# Shaping a minibinder against Csm2

The target was the type III-A CRISPR-associated protein Csm2 from Catenibacterium mitsuokai: MKSDMEYAEEVIKSLITFGGKWGNVKGLLTVSQIRNILAMSADIYNSVLESSTENLSEDLLDRISYLTVRLYYEAGRNQLVKKFIEKAKLIEKLKNAKTKKDYVDYYHYMEALVAFHRYYGGKDQ

The starting binder had 65 residues: DQEFEDLYQQVSDGMENVLNMSKAMYKAGNATEEDLDELKEVIEIAISLAKDLADYVREAIEANQ

Backbone model:
């Protein structure tokens, strides 16, 4: 099975078209769009790190649930954001996040997506 | 309006990708069915972005009424 880091790289490469067989194509997903999602995730991440228990409180679970609502909203407004959220399986990962480890793993996955986006996409900026 | 400018640029880039890929495939004359499916996906993304832009414009007009 692929690790989250291997999967994140594949997701970003599939979303950023460069050096293709049929010539150079421009990457369409913007840095600001992916950073916005990371920023929304970071607010909860800080609270999760302070959790004294491995199972997340109902308050934190409610905040994670609200984050999924925000992701659906952003996906409805932009087709590229929609494809990113779907290919990266962000909503699925968030709905399955019940423990501190689950959310920390989600957050590091988001960081990897941002890092790979900069690595593969930053060449055209 | 940054959101408008981002979406405008994405539509522009998407259409450019469609045209560049189409021209390259036409000149080469050896695109496979898989290659053509990839082009169709690029086209669908560009169309969807253009529709997102139209929706953005409609919402802006309605907000001023």
């Amino acid at each position: 099975m692929k690790s989250d880091m291997e999967y994140a790289e594949e997701v970003i490469k599939s979303l950023i078209t460069f050096g293709g067989k049929w010539g150079n194509v421009k990457g369409l997903l913007t840095v600001s769009q992916i950073r916005n999602i990371l920023a929304m995730s970071a607010d909860i991440y800080n609270s999760v790190l302070e959790s004294s228990t491995e199972n997340l409180s109902e308050d934190l679970l409610d905040r994670i649930s609200y984050l999924t609502v925000r992701l659906y909203y952003e996906a409805g407004r932009n087709q590229l954001v929609k494809k990113f959220i779907e290919k990266a399986k962000l909503i699925e990962k968030l709905k399955n996040a019940k423990t501190k480890k689950d959310y920390v793993d989600y957050y590091h996955y988001m960081e990897a997506l941002v890092a790979f986006h900069r690595y593969y996409g930053g060449k055209d900026q | 309006d940054q959101e408008f400018e981002d979406l405008y640029q994405q539509v522009s880039d998407g259409m450019e990708n469609v045209l560049n890929m189409s021209k390259a495939m036409y000149k080469a004359g050896n695109a496979t069915e898989e290659d053509l499916d990839e082009l169709k996906e690029v086209i669908e993304i560009a169309i969807s972005l253009a529709k997102d832009l139209a929706d953005y414009v409609r919402e802006a007009i309605e907000a001023n009424q």

The site combined a stretch of target loop, including F18, W22, K26 and L28, with a mostly helical patch around Q33 and R77 to K83. Binder helix 1 ran along the loop and reached Q33 and R77, while helix 2 met K21, W22 and the region from N78 to K83.

All structures and binding outcomes here were computed, and none was measured experimentally. Each mutant was made from the running best, initially the starting binder.

## 1. Q10→K, N20→Q, A31→L

Together, Q10→K, N20→Q and A31→L were predicted to impair binding severely. Binder Q10 had hydrogen-bonded to target Q33, N78 and the L28 backbone, while N20 was peripheral and A31 lay against target W22. The mutant could not be placed reliably. Lysine cannot accept hydrogen bonds as glutamine does, a plausible cause that was not isolated.

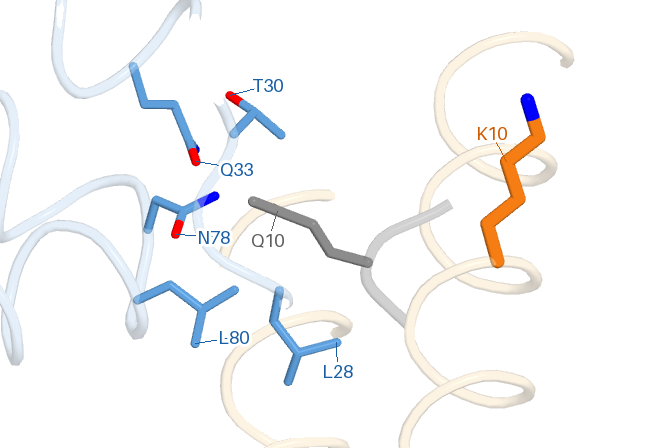
Q10→K overlaid on the earlier pose, with the old side chain gray, the new one orange, and target L28, Q33, N78 and L80 blue. In every panel, a dashed line is a polar contact in that particular model; the description keeps to bonds found in a majority of the models.

## 2. D6→W

The D6→W mutant scored below the running best. Binder D6, in helix 1, had only grazed target S32, and the mutant's position was uncertain. The indole may have been too bulky for this polar corner.

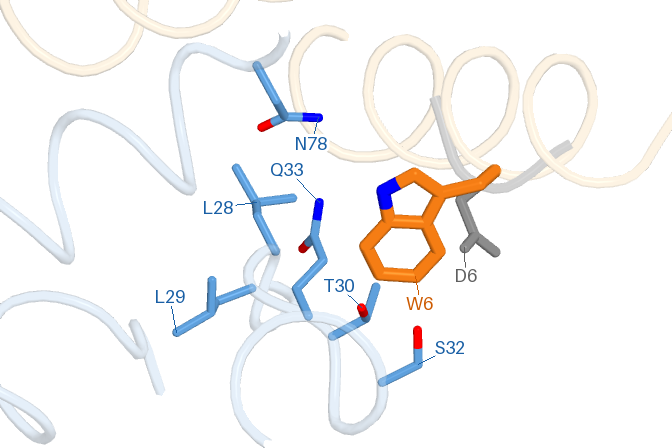
D6→W overlaid on the earlier pose, near target T30, S32 and Q33.

## 3. E3→D, M21→K, D52→V

Combining E3→D, M21→K and D52→V was predicted to impair binding. Binder E3 had formed a salt bridge with target R77, M21 had touched target V25, and D52 had hydrogen-bonded to the target Q79 backbone. No dependable complex emerged. A shorter acid, a charge at a nonpolar contact or a lost hydrogen bond could each have contributed.

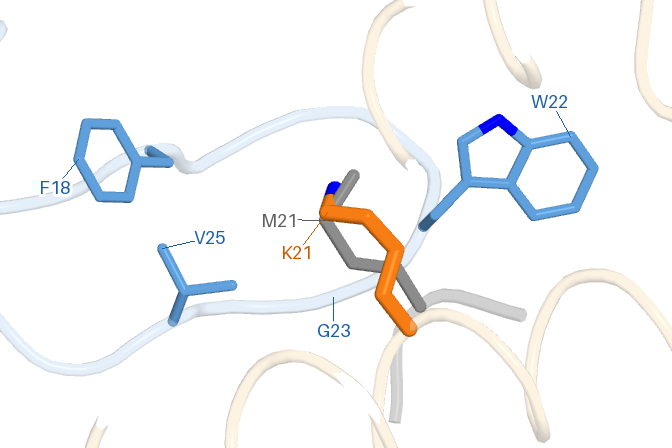
M21→K beside target F18, W22 and V25.

## 4. G14→A

With G14→A, predicted binding was essentially unchanged. The new methyl group on helix 1 rested against target L28, which glycine had scarcely reached, and binder M21 shifted from target V25 to G19. The added contact brought no evident benefit, and the substitution was dropped.

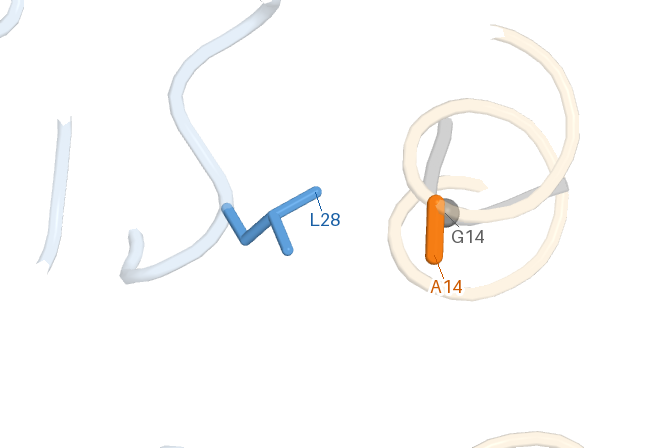
G14→A next to target L28.

## 5. D35→N

D35→N scored level with the running best and was not kept. The neutral amide on helix 2 still leaned on target W22 but lost the hydrogen bond to it and the salt bridge to target K21. Binder A28 and A31 also left W22. These interactions therefore seemed to contribute little.

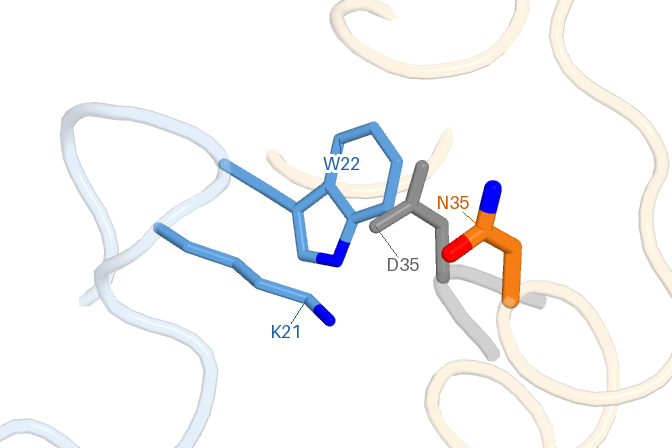
D35→N with target K21 and W22.

## 6. G14→A, E16→R, A28→S

The mutant carrying G14→A, E16→R and A28→S scored about the same, leaving the running best in place. Binder R16 gave up the salt bridge to target K26, A14 found no stable partner, and S28 stayed against target W22. Hydrogen bonds to the target backbone at K26 and L28 disappeared while binder D6 gained one to target T30, so losses and gains may have balanced.

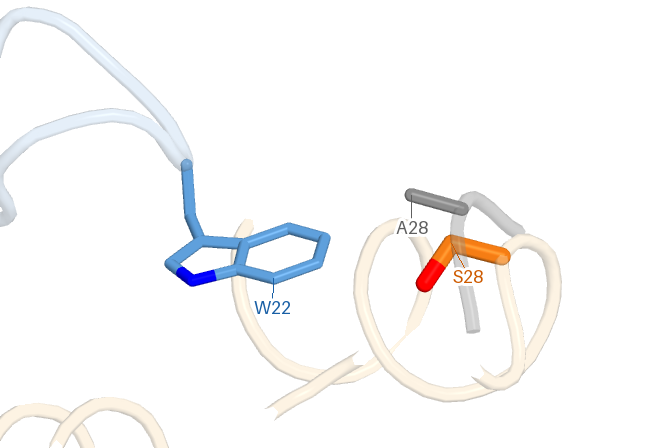
A28→S against target W22.

## 7. Q9→Y, G14→S, V42→L

Q9→Y, G14→S and V42→L were jointly predicted to improve binding, and this mutant became the running best. On helix 2, L42 reached target F18, which valine had not steadily touched. Binder Y9 and S14 made no lasting contact, but Q2 picked up target S32 and D6 engaged target T30. Leucine suited an aromatic neighbor chemically, although no single substitution could be credited.

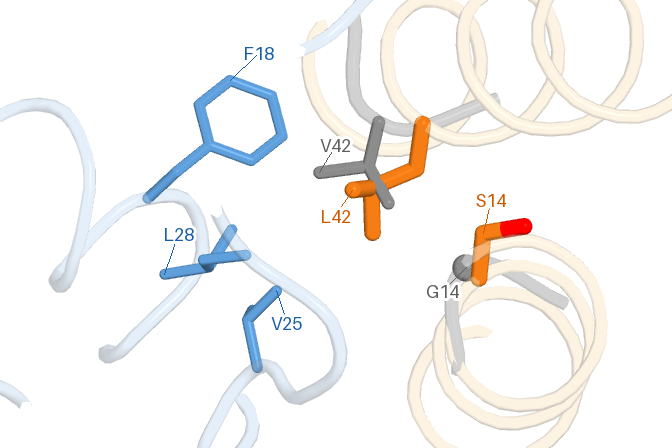
V42→L and G14→S with target F18, V25 and L28.

## 8. L49→Y

L49→Y scored far below the running best. Binder L49, in helix 2, had nestled against target Q79 and L80, and the mutant had no trustworthy binding geometry. Tyrosine's larger ring and polar hydroxyl probably fitted poorly there.

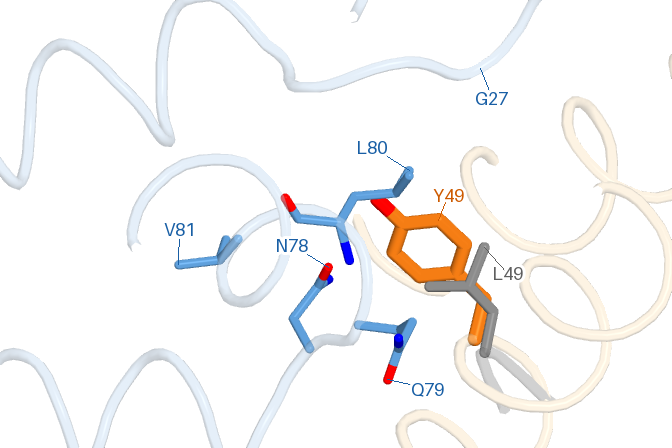
L49→Y overlaid on the earlier pose, near target N78, Q79 and L80.

## 9. E5→R, L42→A, V57→I

E5→R, L42→A and V57→I made no appreciable difference to predicted binding and were discarded. Binder positions 5 and 57 had no regular target contact before or after, and A42 still touched target F18. This suggested that leucine's bulk was dispensable, though a new contact between binder S14 and target L28, among others, may have compensated.

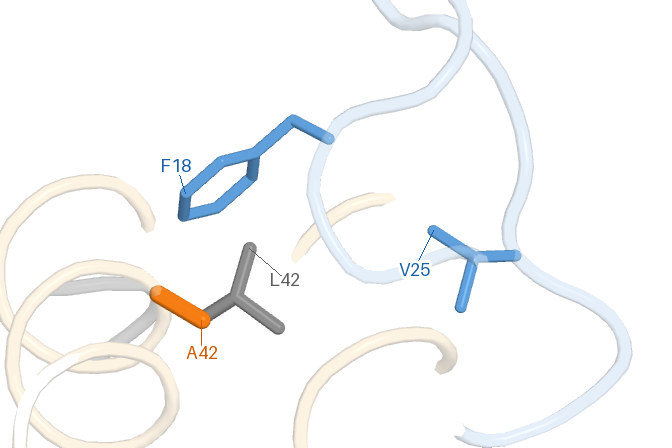
L42→A near target F18 and V25.

## 10. E41→W

The substitution E41→W was predicted to impair binding greatly. Binder E41, in helix 2, had lain against target F18 and paired with target K83. The mutant's pose was unresolved. Tryptophan removed the charge and added bulk, and either could have mattered.

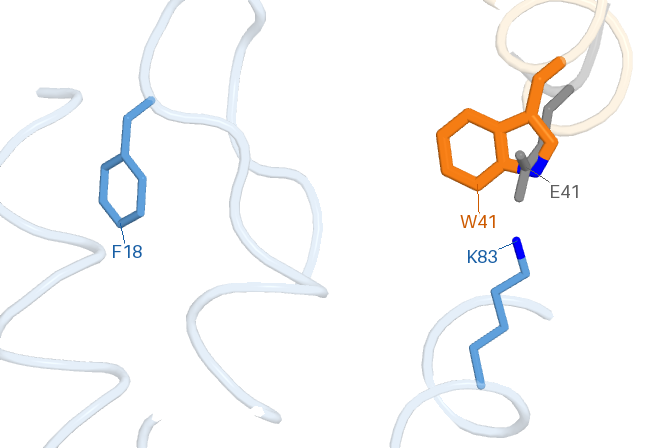
E41→W with target F18 and K83.

## 11. Q10→S, N17→I, A28→I

With Q10→S, N17→I and A28→I, the binder scored far below the running best. Binder Q10 had hydrogen-bonded to target Q33 and N78, N17 had done so to the target K26 backbone, and A28 had touched target W22. No reliable arrangement was found. Serine may have been too short, and isoleucine's side chain cannot hydrogen-bond, but the effects were inseparable.

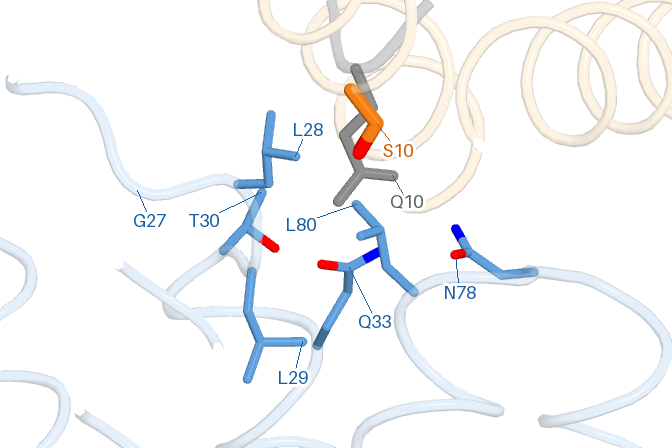
Q10→S among target L28, T30, Q33, N78 and L80.

## 12. E3→D, M21→L, A31→R

The set E3→D, M21→L and A31→R was predicted to impair binding. Binder D3 kept the salt bridge to target R77, and L21 and R31 both still met target W22. However, position 21 lost target G19, binder E59 lost its salt bridge to R77, and binder D35 no longer rested on target K21. These small losses may have added up.

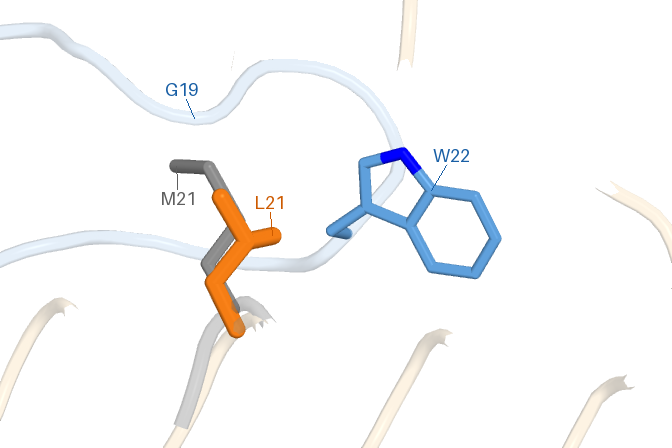
M21→L beside target G19 and W22.

## 13. M25→F, A28→L, D52→N

M25→F, A28→L and D52→N together scored far below the running best. Binder M25 and A28 had contacted target W22, while D52 had sat against target R77 and N78 and bonded to the Q79 backbone. The mutant's placement was too uncertain to interpret. Crowding at W22 and loss of negative charge beside R77 were both possible causes.

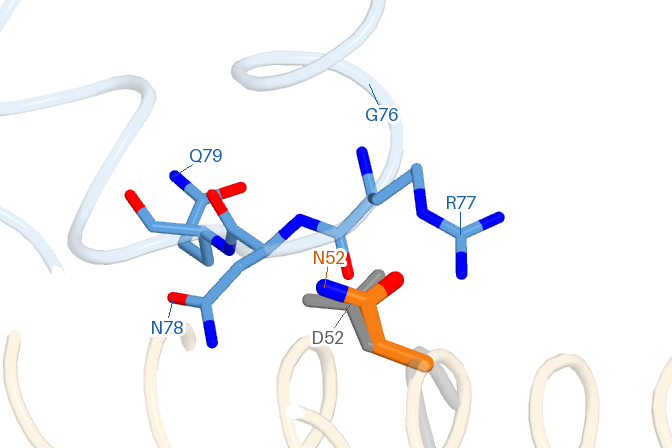
D52→N overlaid on the earlier pose, near target R77, N78 and Q79.

## 14. D13→A

D13→A alone was predicted to improve binding greatly and was carried forward. In the preceding running best, D13 on helix 1 had touched target K26 and G27, without the starting design's salt bridge. Alanine retained the K26 contact. Binder Y9 gained a hydrogen bond to the target G27 backbone, binder Q2 and D6 gained bonds to target S32, and binder D35 lost its bond to target W22. The small, helix-favoring residue may have let helix 1 settle better while avoiding the cost of burying a carboxylate.

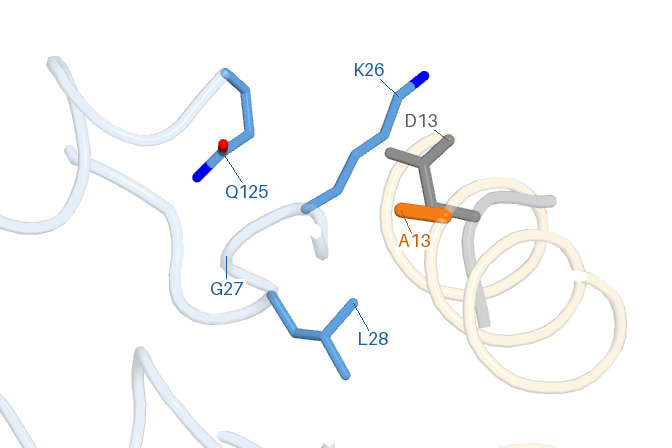
D13→A with target K26, G27 and L28.

## 15. M25→W, L42→W, L49→F

Introducing M25→W, L42→W and L49→F was predicted to impair binding sharply. Binder M25 had met target W22, L42 target F18, and L49 target Q79 and L80. The mutant yielded no credible complex. Aromatic side chains may have overfilled one or more sites, consistent with the earlier result for L49→Y.

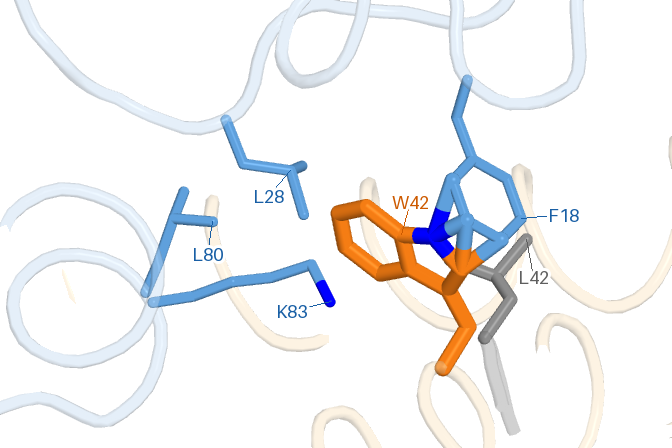
L42→W among target F18, L28, L80 and K83.

## 16. Y8→K, S48→A, Y56→H

The mutant with Y8→K, S48→A and Y56→H scored above the running best and replaced it. Binder position 8 still had no stable target contact, A48 touched target Q79 as serine had, and H56, like tyrosine, only brushed target R77. The contacts did not explain the gain.

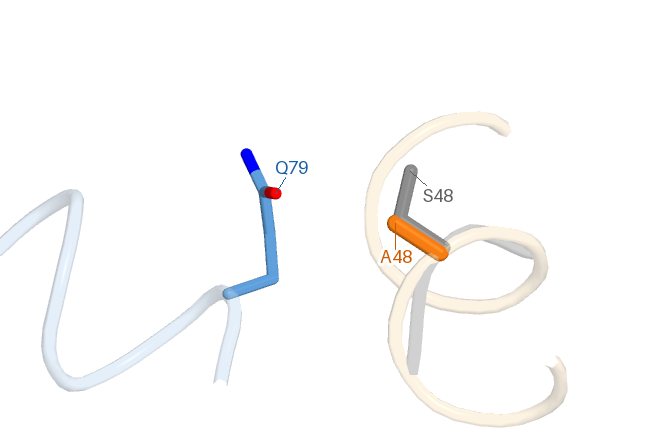
S48→A next to target Q79.

## The final design and what the target wanted

The best design carried Y8→K, Q9→Y, D13→A, G14→S, V42→L, S48→A and Y56→H. It scored far above the start, with a confidently modelled interface.

Its sequence was: DQEFEDLKYQVSASMENVLNMSKAMYKAGNATEEDLDELKELIEIAIALAKDLADHVREAIEANQ

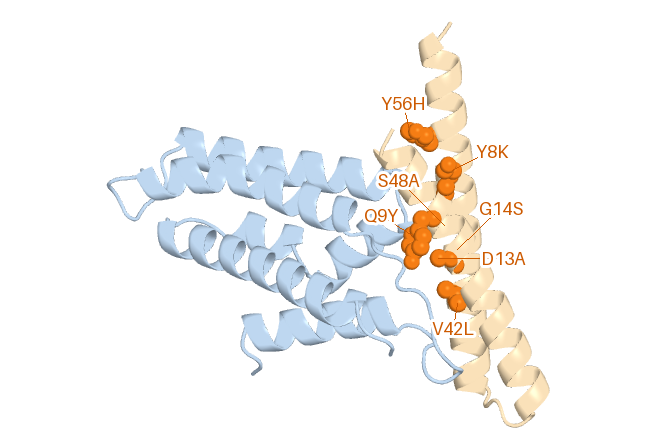
The final complex, with the target pale blue, the binder pale orange and side chains that differ from the start as orange spheres.

On binder helix 1, the predictions favored alanine at 13, the only improvement traced to a single substitution. Around it they favored hydrogen-bonding side chains: Q2 and D6 toward target S32, Y9 and N17 toward the target loop backbone, and Q10 toward target Q33 and N78.

At the nonpolar contacts they favored moderate size, with binder M21, A24 and M25 around target W22, L42 and I45 on target F18, and L49 on target L80. Acids suited binder position 41 opposite target K83, and positions 3, 52 and 59 near target R77, whereas the salt bridges from binder E16 and D35 appeared dispensable.

The predictions disfavored tryptophan at binder positions 6 and 41 and tyrosine at 49. They also argued against replacing binder Q10, M21, M25 or D52, although that evidence came only from combined substitutions.